Substitutions in a minibinder against a clostridial ArsR family regulator

The target was an ArsR family transcriptional regulator from Clostridia, possibly one domain of the full protein. Its site was largely helical, bordered by loops and a short stretch of strand.

Target sequence: MTQITLPHNHGESADELFSLLPAPQEFQTSAELFGLLSDESRLRIFWILCHYEECVINLSSLVGMSSPAVSHHLRQLKTRRLIVSHRSGKEVYYKAADTPQVHTLHSCLERLISLSDSTEHQTEVSNDTETR

Starting binder, 83 residues: MTPEQIEAAREAFLAAVADALGGREVQEWGVHTAFDVQLAEVERRTGRPPTLNQAERALNRYLARFYNAGPSRRLREAFDALR

Predicted complex (target, then binder):
């Protein structure tokens, strides 16, 4: 019997409440992905790779970081399968994986960035009154 | 905007991004997502579907912020054709 008595009884049955709980495993992957993307630099690299592919040297220039630091971030992203790589000529190129998980994370990031841009609100509201 | 206008604008934005990227391999799905989010954000802020002028301004601002690109001639021409 795996029944647990809740510390606080608010009139509901513990068995009914446990039947409504998602298993902890349902959240493990999501929590790992949010943790991976909680680094500002790694998030910037991920965003770039959702839009186009690049090599380490160019990414280093784009984000203003050393190549070893960028390589470290790329390794973490690749281990979690958020990005893939391929060789083209002498260089290794990276891009975001074309998966539903990556599409969802990218869309969320685009929305969050748009919400944080307060200066565009006022300009767009002004122009809304023009007749065409 | 009509569905036809939205689709034409989406294609023009993808072309504008491709121009800004100068031969880099473009992730089309990612550019489409950015387009959709920008139009949805205009609608959220204003409470109405975007006008052509609002969409063009939002997309050019996005190009400037994230691709370091000036206003797109492709985008201008596409929006002019829709007016």
């Amino acid at each position: 019997m795996t029944q647990i008595t809740l510390p606080h009884n608010h009139g509901e049955s513990a068995d009914e409440l446990f039947s409504l709980l998602p298993a902890p495993q349902e959240f493990q992957t999501s929590a790992e992905l949010f943790g991976l993307l909680s680094d500002e630099s790694r998030l910037r690299i991920f965003w770039i790779l959702c839009h186009y592919e690049e090599c380490v040297i160019n990414l280093s220039s784009l984000v203003g970081m050393s190549s070893p630091a960028v390589s470290h971030h790329l390794r973490q992203l690749k281990t979690r399968r958020l990005i893939v790589s391929h060789r083209s000529g002498k260089e290794v190129y990276y891009k975001a994986a074309d998966t539903p998980q990556v599409h969802t994370l990218h869309s969320c990031l685009e929305r969050l960035i748009s919400l944080s841009d307060s200066t565009e609100h006022q300009t767009e509201v002004s122009n809304d009154t023009e007749t065409r | 905007m009509t569905p036809e206008q939205i689709e034409a604008a989406r294609e023009a934005f993808l072309a504008a991004v491709a121009d800004a990227l100068g031969g880099r391999e473009v992730q089309e799905w990612g550019v489409h997502t950015a387009f959709d989010v920008q139009l949805a954000e205009v609608e959220r802020r204003t409470g109405r579907p975007p006008t052509l002028n609002q969409a063009e301004r939002a997309l050019n601002r996005y190009l400037a912020r994230f691709y370091n690109a000036g206003p797109s001639r492709r985008l201008r021409e596409a929006f002019d054709a829709l007016r």

Nothing was measured in the lab: every structure was modelled, and every effect was called from the predicted interface. Each round changed the parent, meaning the best binder so far.

Round 1 was Tyr67Leu, and the predicted complex was as stable as before. In the binder's third helix, tyrosine had hydrogen-bonded to target His51 and lain against Tyr52. Leucine met target Trp47 instead, while binder Tyr62 took up a hydrogen bond to His51, perhaps compensating. The parent stayed.

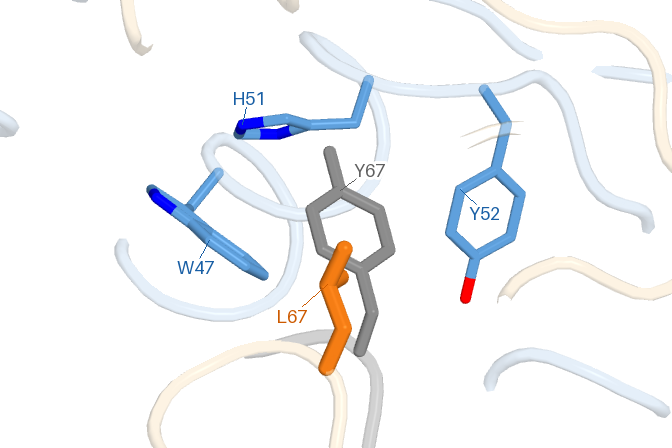
Tyr67Leu near target Trp47, His51 and Tyr52, with the old side chain gray, the new one orange and target residues blue. The close-ups each come from a single predicted structure, whose polar contacts are dashed; the text follows the consensus of the predictions, so the two can differ.

For Gln27Leu/Thr33Ser, in round 2, predicted affinity fell, and both were dropped. Leucine in the binder's loop kept the packing against target Cys50, His51, Tyr52 and Lys95, but lost glutamine's hydrogen bonds to the backbone of Leu49 and Ala96. In the second helix, serine only grazed target His106 and Ser107, where threonine had rested. Either loss could have mattered.

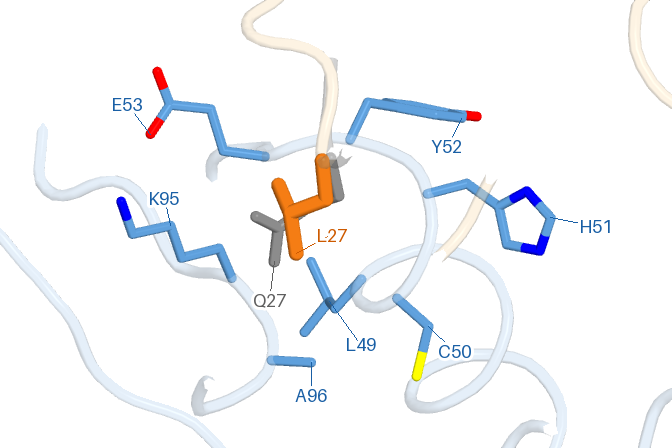
Gln27Leu with target Leu49, His51, Tyr52 and Ala96.

With Gln27Met, in round 3, the complex was expected to form less readily. Methionine also preserved the packing and the main-chain bond to target His51, yet lost the bonds to Leu49 and Ala96. This single change suggested that filling the space was insufficient: the target's backbone needed the glutamine amide as a partner. Gln27 was retained.

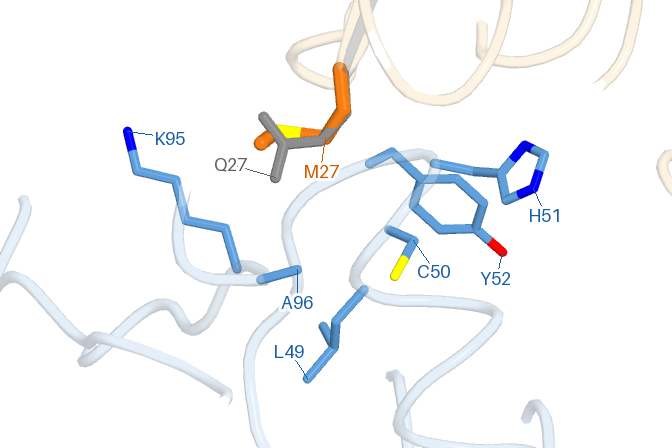
Gln27Met with target Leu49, Cys50, His51 and Ala96.

Round 4 tried Trp29Ile/Tyr67Thr, whose modelled hold was far looser than the parent's. Tryptophan in the second helix had spanned target Cys50, Ala96, Asp98, Val102, His103 and His106; isoleucine reached only His103. Thr67 found no lasting partner, and binder Gln27 lost its bonds to Leu49 and Ala96. Removing the broad indole ring was a likely cause, though it was not tested alone. Both were discarded.

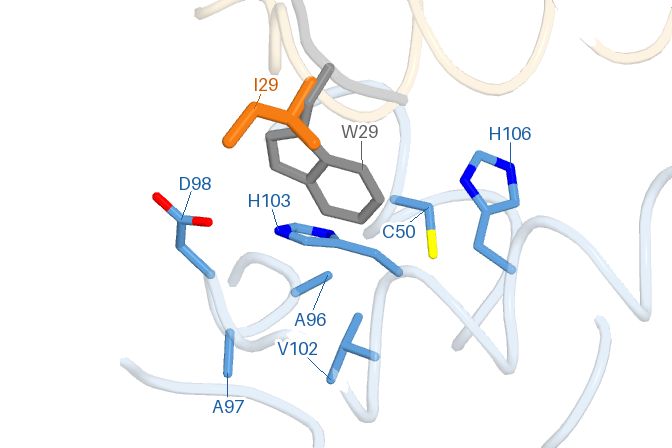
Trp29Ile with target Cys50, Ala96, Val102, His103 and His106.

Following Arg65Tyr in round 5, the computed complex was less stable. Arginine in the third helix had formed a salt bridge with target Asp117, whereas the neutral tyrosine made no persistent contact. New contacts from binder Tyr62 to target Trp47 and His51 apparently could not replace that charge pair, so Arg65 stayed.

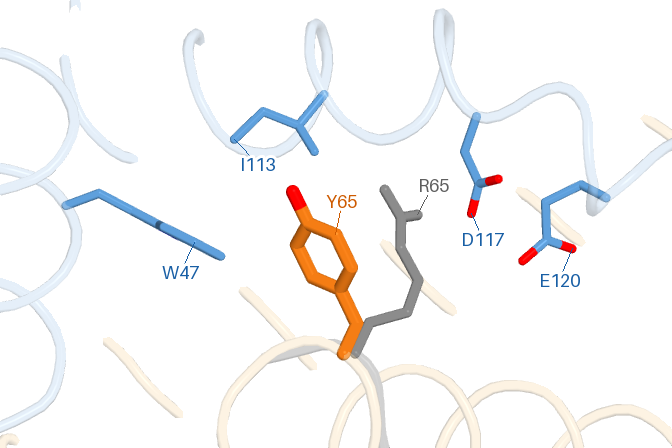
Arg65Tyr with target Trp47, Ile113 and Asp117.

For Val42Ile, in round 6, predicted affinity stayed level. This second-helix valine had merely brushed target Glu124, and isoleucine engaged nothing consistently. Binder Arg57 gained a salt bridge to target Asp128 without evident benefit. The substitution was not kept.

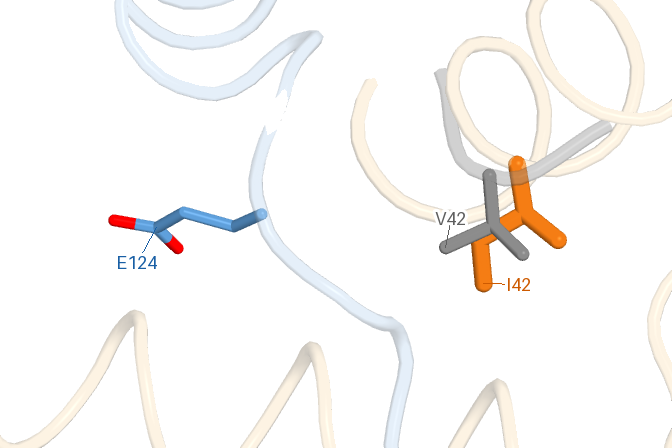
Val42Ile near target Glu124.

Round 7 introduced Arg57Trp, and the complex was predicted to form as readily as the parent's. The third helix exchanged a salt bridge with target Glu130 for packing on Gln122 and Thr123. Since such different side chains served equally, these contacts near the target's C-terminus probably contributed little. The parent was unchanged.

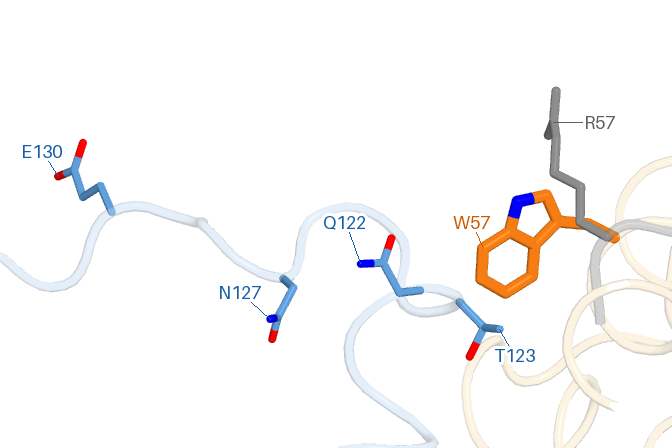
Arg57Trp with target Gln122, Thr123 and Glu130.

In round 8, the Arg61Lys variant's modelled hold was neither firmer nor looser. Arginine in the third helix had leaned on target Glu120; the shorter lysine kept the positive charge but only skimmed Thr123. That packing seemed dispensable, and the parent stood.

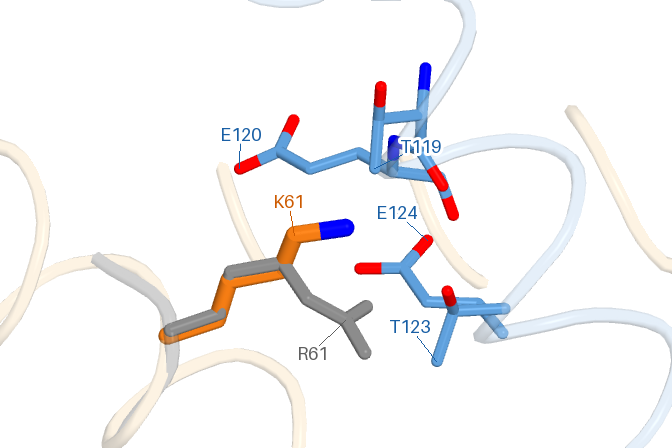
Arg61Lys near target Glu120 and Thr123.

Following Ala34Leu/Glu41Arg in round 9, the predicted complex was much less stable. Both sat in the second helix. Leucine pressed on target His51, which alanine had hardly reached. Arg41 kept glutamate's contact with target Ser114 and added hydrogen bonds to Ser114 and the Asp117 backbone, plus a salt bridge to Glu120. However, binder Tyr62 lost its packing on His51 and Glu110, and Arg65 its packing on Asp117. The larger side chains may have crowded the third helix, though neither could be blamed individually. Both were rejected.

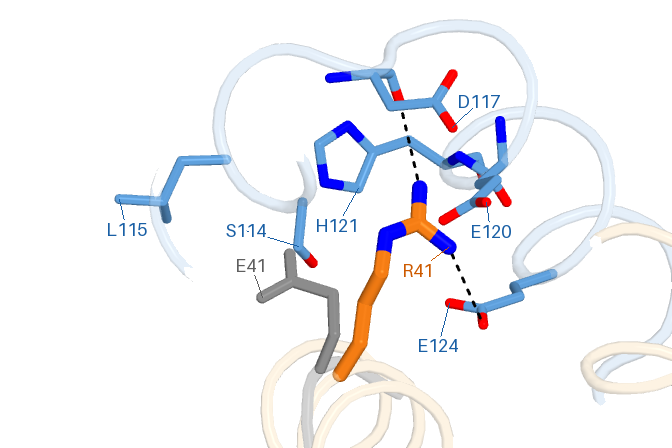
Glu41Arg with target Ser114, Asp117 and Glu120.

For Gln38Glu/Ala58Gly, in round 10, computed affinity dropped. Glutamate in the second helix lost glutamine's hydrogen bond to target Ser114 and placed a negative charge near an acidic surface. Glycine gave up a faint contact with target Glu124 and may have loosened the third helix. Their effects could not be separated, and neither was kept.

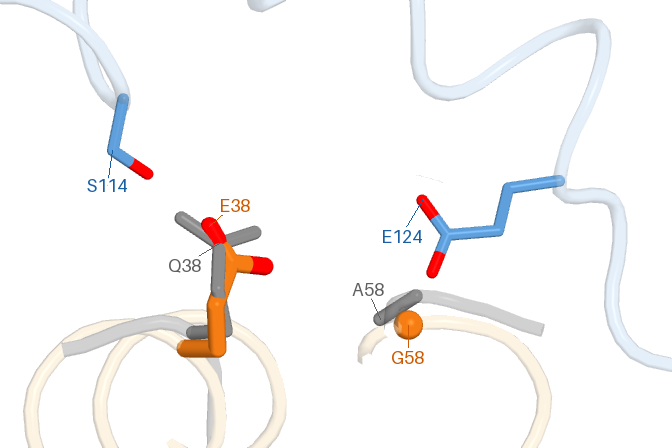
Gln38Glu/Ala58Gly with target Ser114 and Glu124.

With Glu25Lys/Arg57Glu, in round 11, the complex was expected to form more readily. Lysine in the loop retained the packing and main-chain hydrogen bond with target Glu53 while removing an acid from beside that acid. Glu57 gave up the salt bridge to target Glu130, already seen to be expendable. Relief of repulsion at Glu53 was a plausible explanation, although only the pair was tested. This variant became the parent.

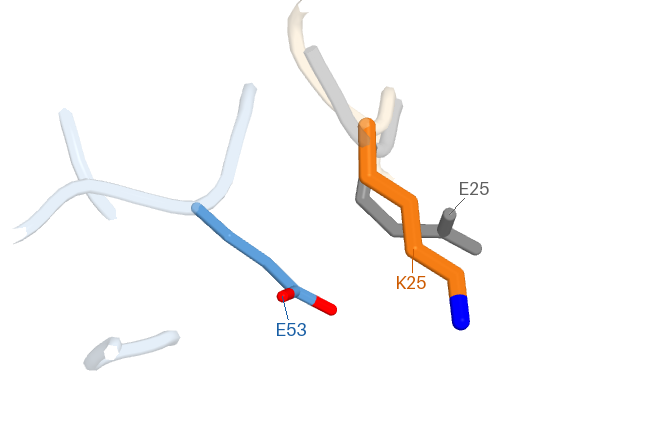
Glu25Lys beside target Glu53.

Round 12 tried Lys25Leu/Arg61Lys, and the predicted hold was looser than the new parent's. Leucine made the same contacts with target Glu53 but lacked a complementary charge. In this parent, binder Arg61 formed a salt bridge with target Asp117 and a hydrogen bond to Thr119, and lysine lost both. Its earlier tolerance therefore might not have carried over, leaving either substitution suspect. Both were dropped.

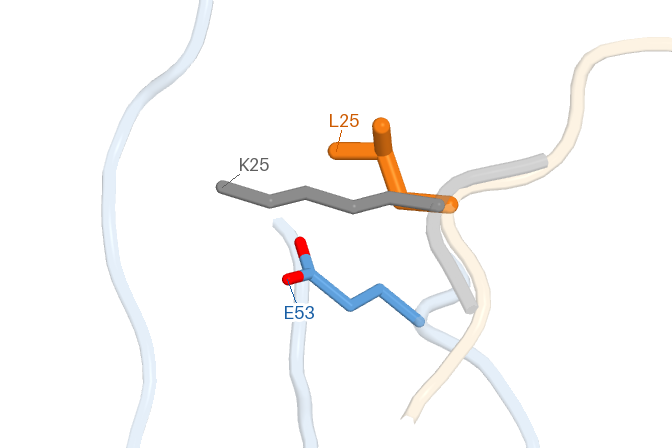
Lys25Leu beside target Glu53.

Following Leu21Ser/Trp29His in round 13, the modelled complex was less stable. Serine in the first helix still touched target Tyr52 and added a hydrogen bond to it. Histidine bonded to target His103 but abandoned the rest of tryptophan's patch. As with isoleucine at 29, binder Gln27 lost its bonds to Leu49 and Ala96, suggesting that the indole also helped position the loop. The parent was retained.

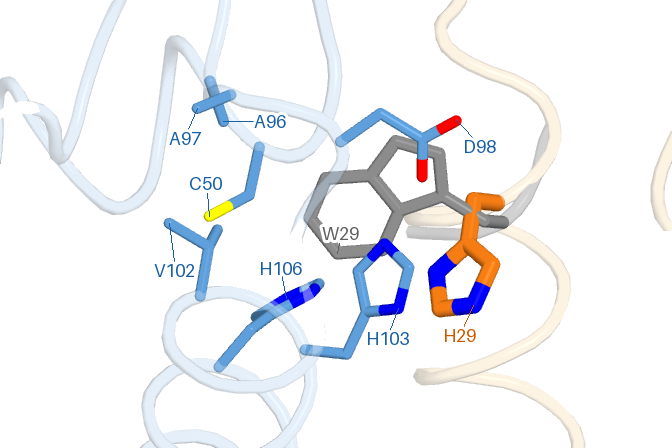
Trp29His with target Cys50, Ala96, His103 and His106.

For Thr33Ser alone, in round 14, predicted affinity held steady. Serine traded threonine's packing on target His106 and Ser107 for a hydrogen bond to His106. Although the parent now differed, this pointed to Gln27Leu as the likelier liability in round 2. Thr33 stayed.

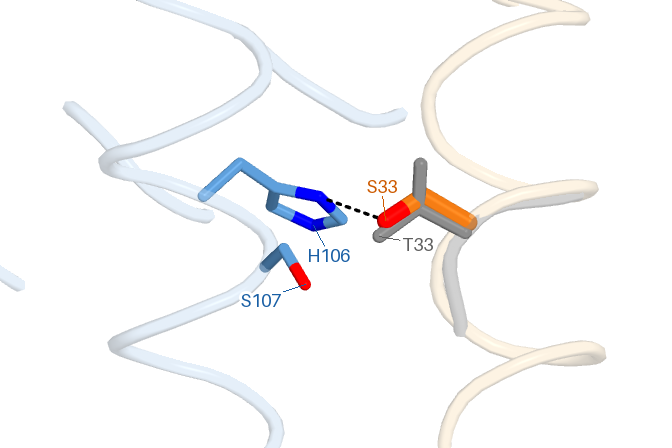
Thr33Ser with target His106 and Ser107.

With Glu41Ala/Arg61His, in round 15, the complex was predicted to form about as readily. Alanine largely withdrew from target Ser114. Histidine replaced arginine's bonds to target Asp117 and Thr119 with a hydrogen bond to Asp117, so a full salt bridge from this position appeared unnecessary. Neither was carried forward.

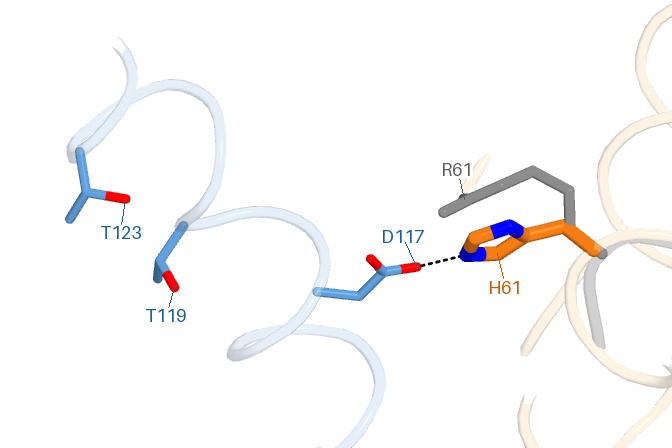
Arg61His with target Asp117 and Thr119.

In round 16, the Phe66Met variant's computed hold was firmer. Methionine in the third helix sat against target Trp47 and Ile113, just as phenylalanine had, and neighbouring binder Tyr67 now reached Trp47 too. The flexible chain may have fitted this hydrophobic patch better than a rigid ring, letting the tyrosine settle closer. This variant became the parent.

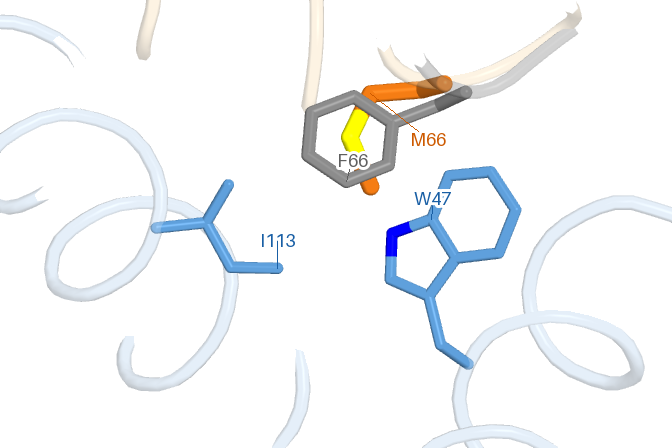
Phe66Met with target Trp47 and Ile113.

Following Arg45His in round 17, the predicted complex was equally stable. Arginine in the second helix had only glanced off target Ser118, and histidine rested on Gln122 instead. The position seemed peripheral, and the parent stayed.

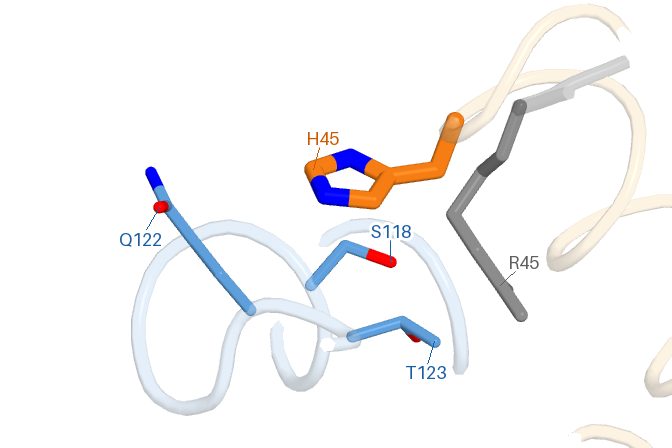
Arg45His with target Ser118 and Gln122.

The best design overall carried Glu25Lys/Arg57Glu/Phe66Met. It was predicted to bind far better than the starting binder, with a confidently modelled interface.

Final binder: MTPEQIEAAREAFLAAVADALGGRKVQEWGVHTAFDVQLAEVERRTGRPPTLNQAEEALNRYLARMYNAGPSRRLREAFDALR

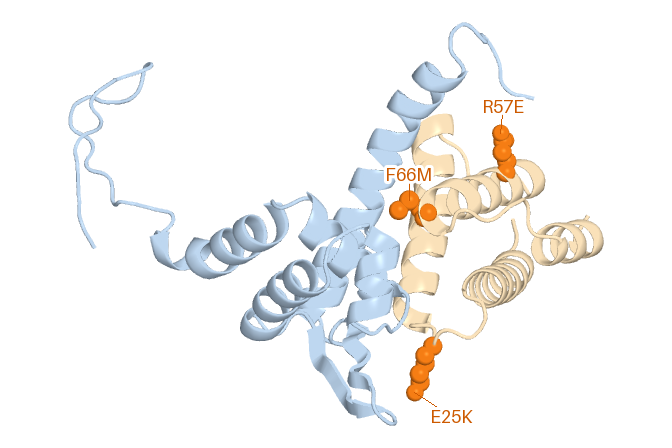
The whole final complex, with the target pale blue, the binder pale orange and side chains that differ from the start as orange spheres.

Taken together, the predictions favored a glutamine amide at binder position 27, bonding to the backbone of target Leu49 and Ala96, backed by a broad aromatic at 29 covering Cys50, Val102, His103 and His106. They favored flexible, hydrophobic methionine at 66 against target Trp47 and Ile113, and arginine at 65 facing Asp117. With less certainty, since the changes came in pairs, they preferred lysine at 25 beside target Glu53 and neutral glutamine at 38 bonding to Ser114. Binder Arg24 paired with target Glu54 and Tyr62 with Glu110, but neither was varied.

Binder positions 33, 42, 45 and 57 tolerated change, as did 61 in some settings and 67 with leucine. The predictions argued against hydrophobic replacements at 27, smaller side chains at 29, loss of the charge at 65, and enlarging 34 and 41 together, where added contacts came at the expense of established ones.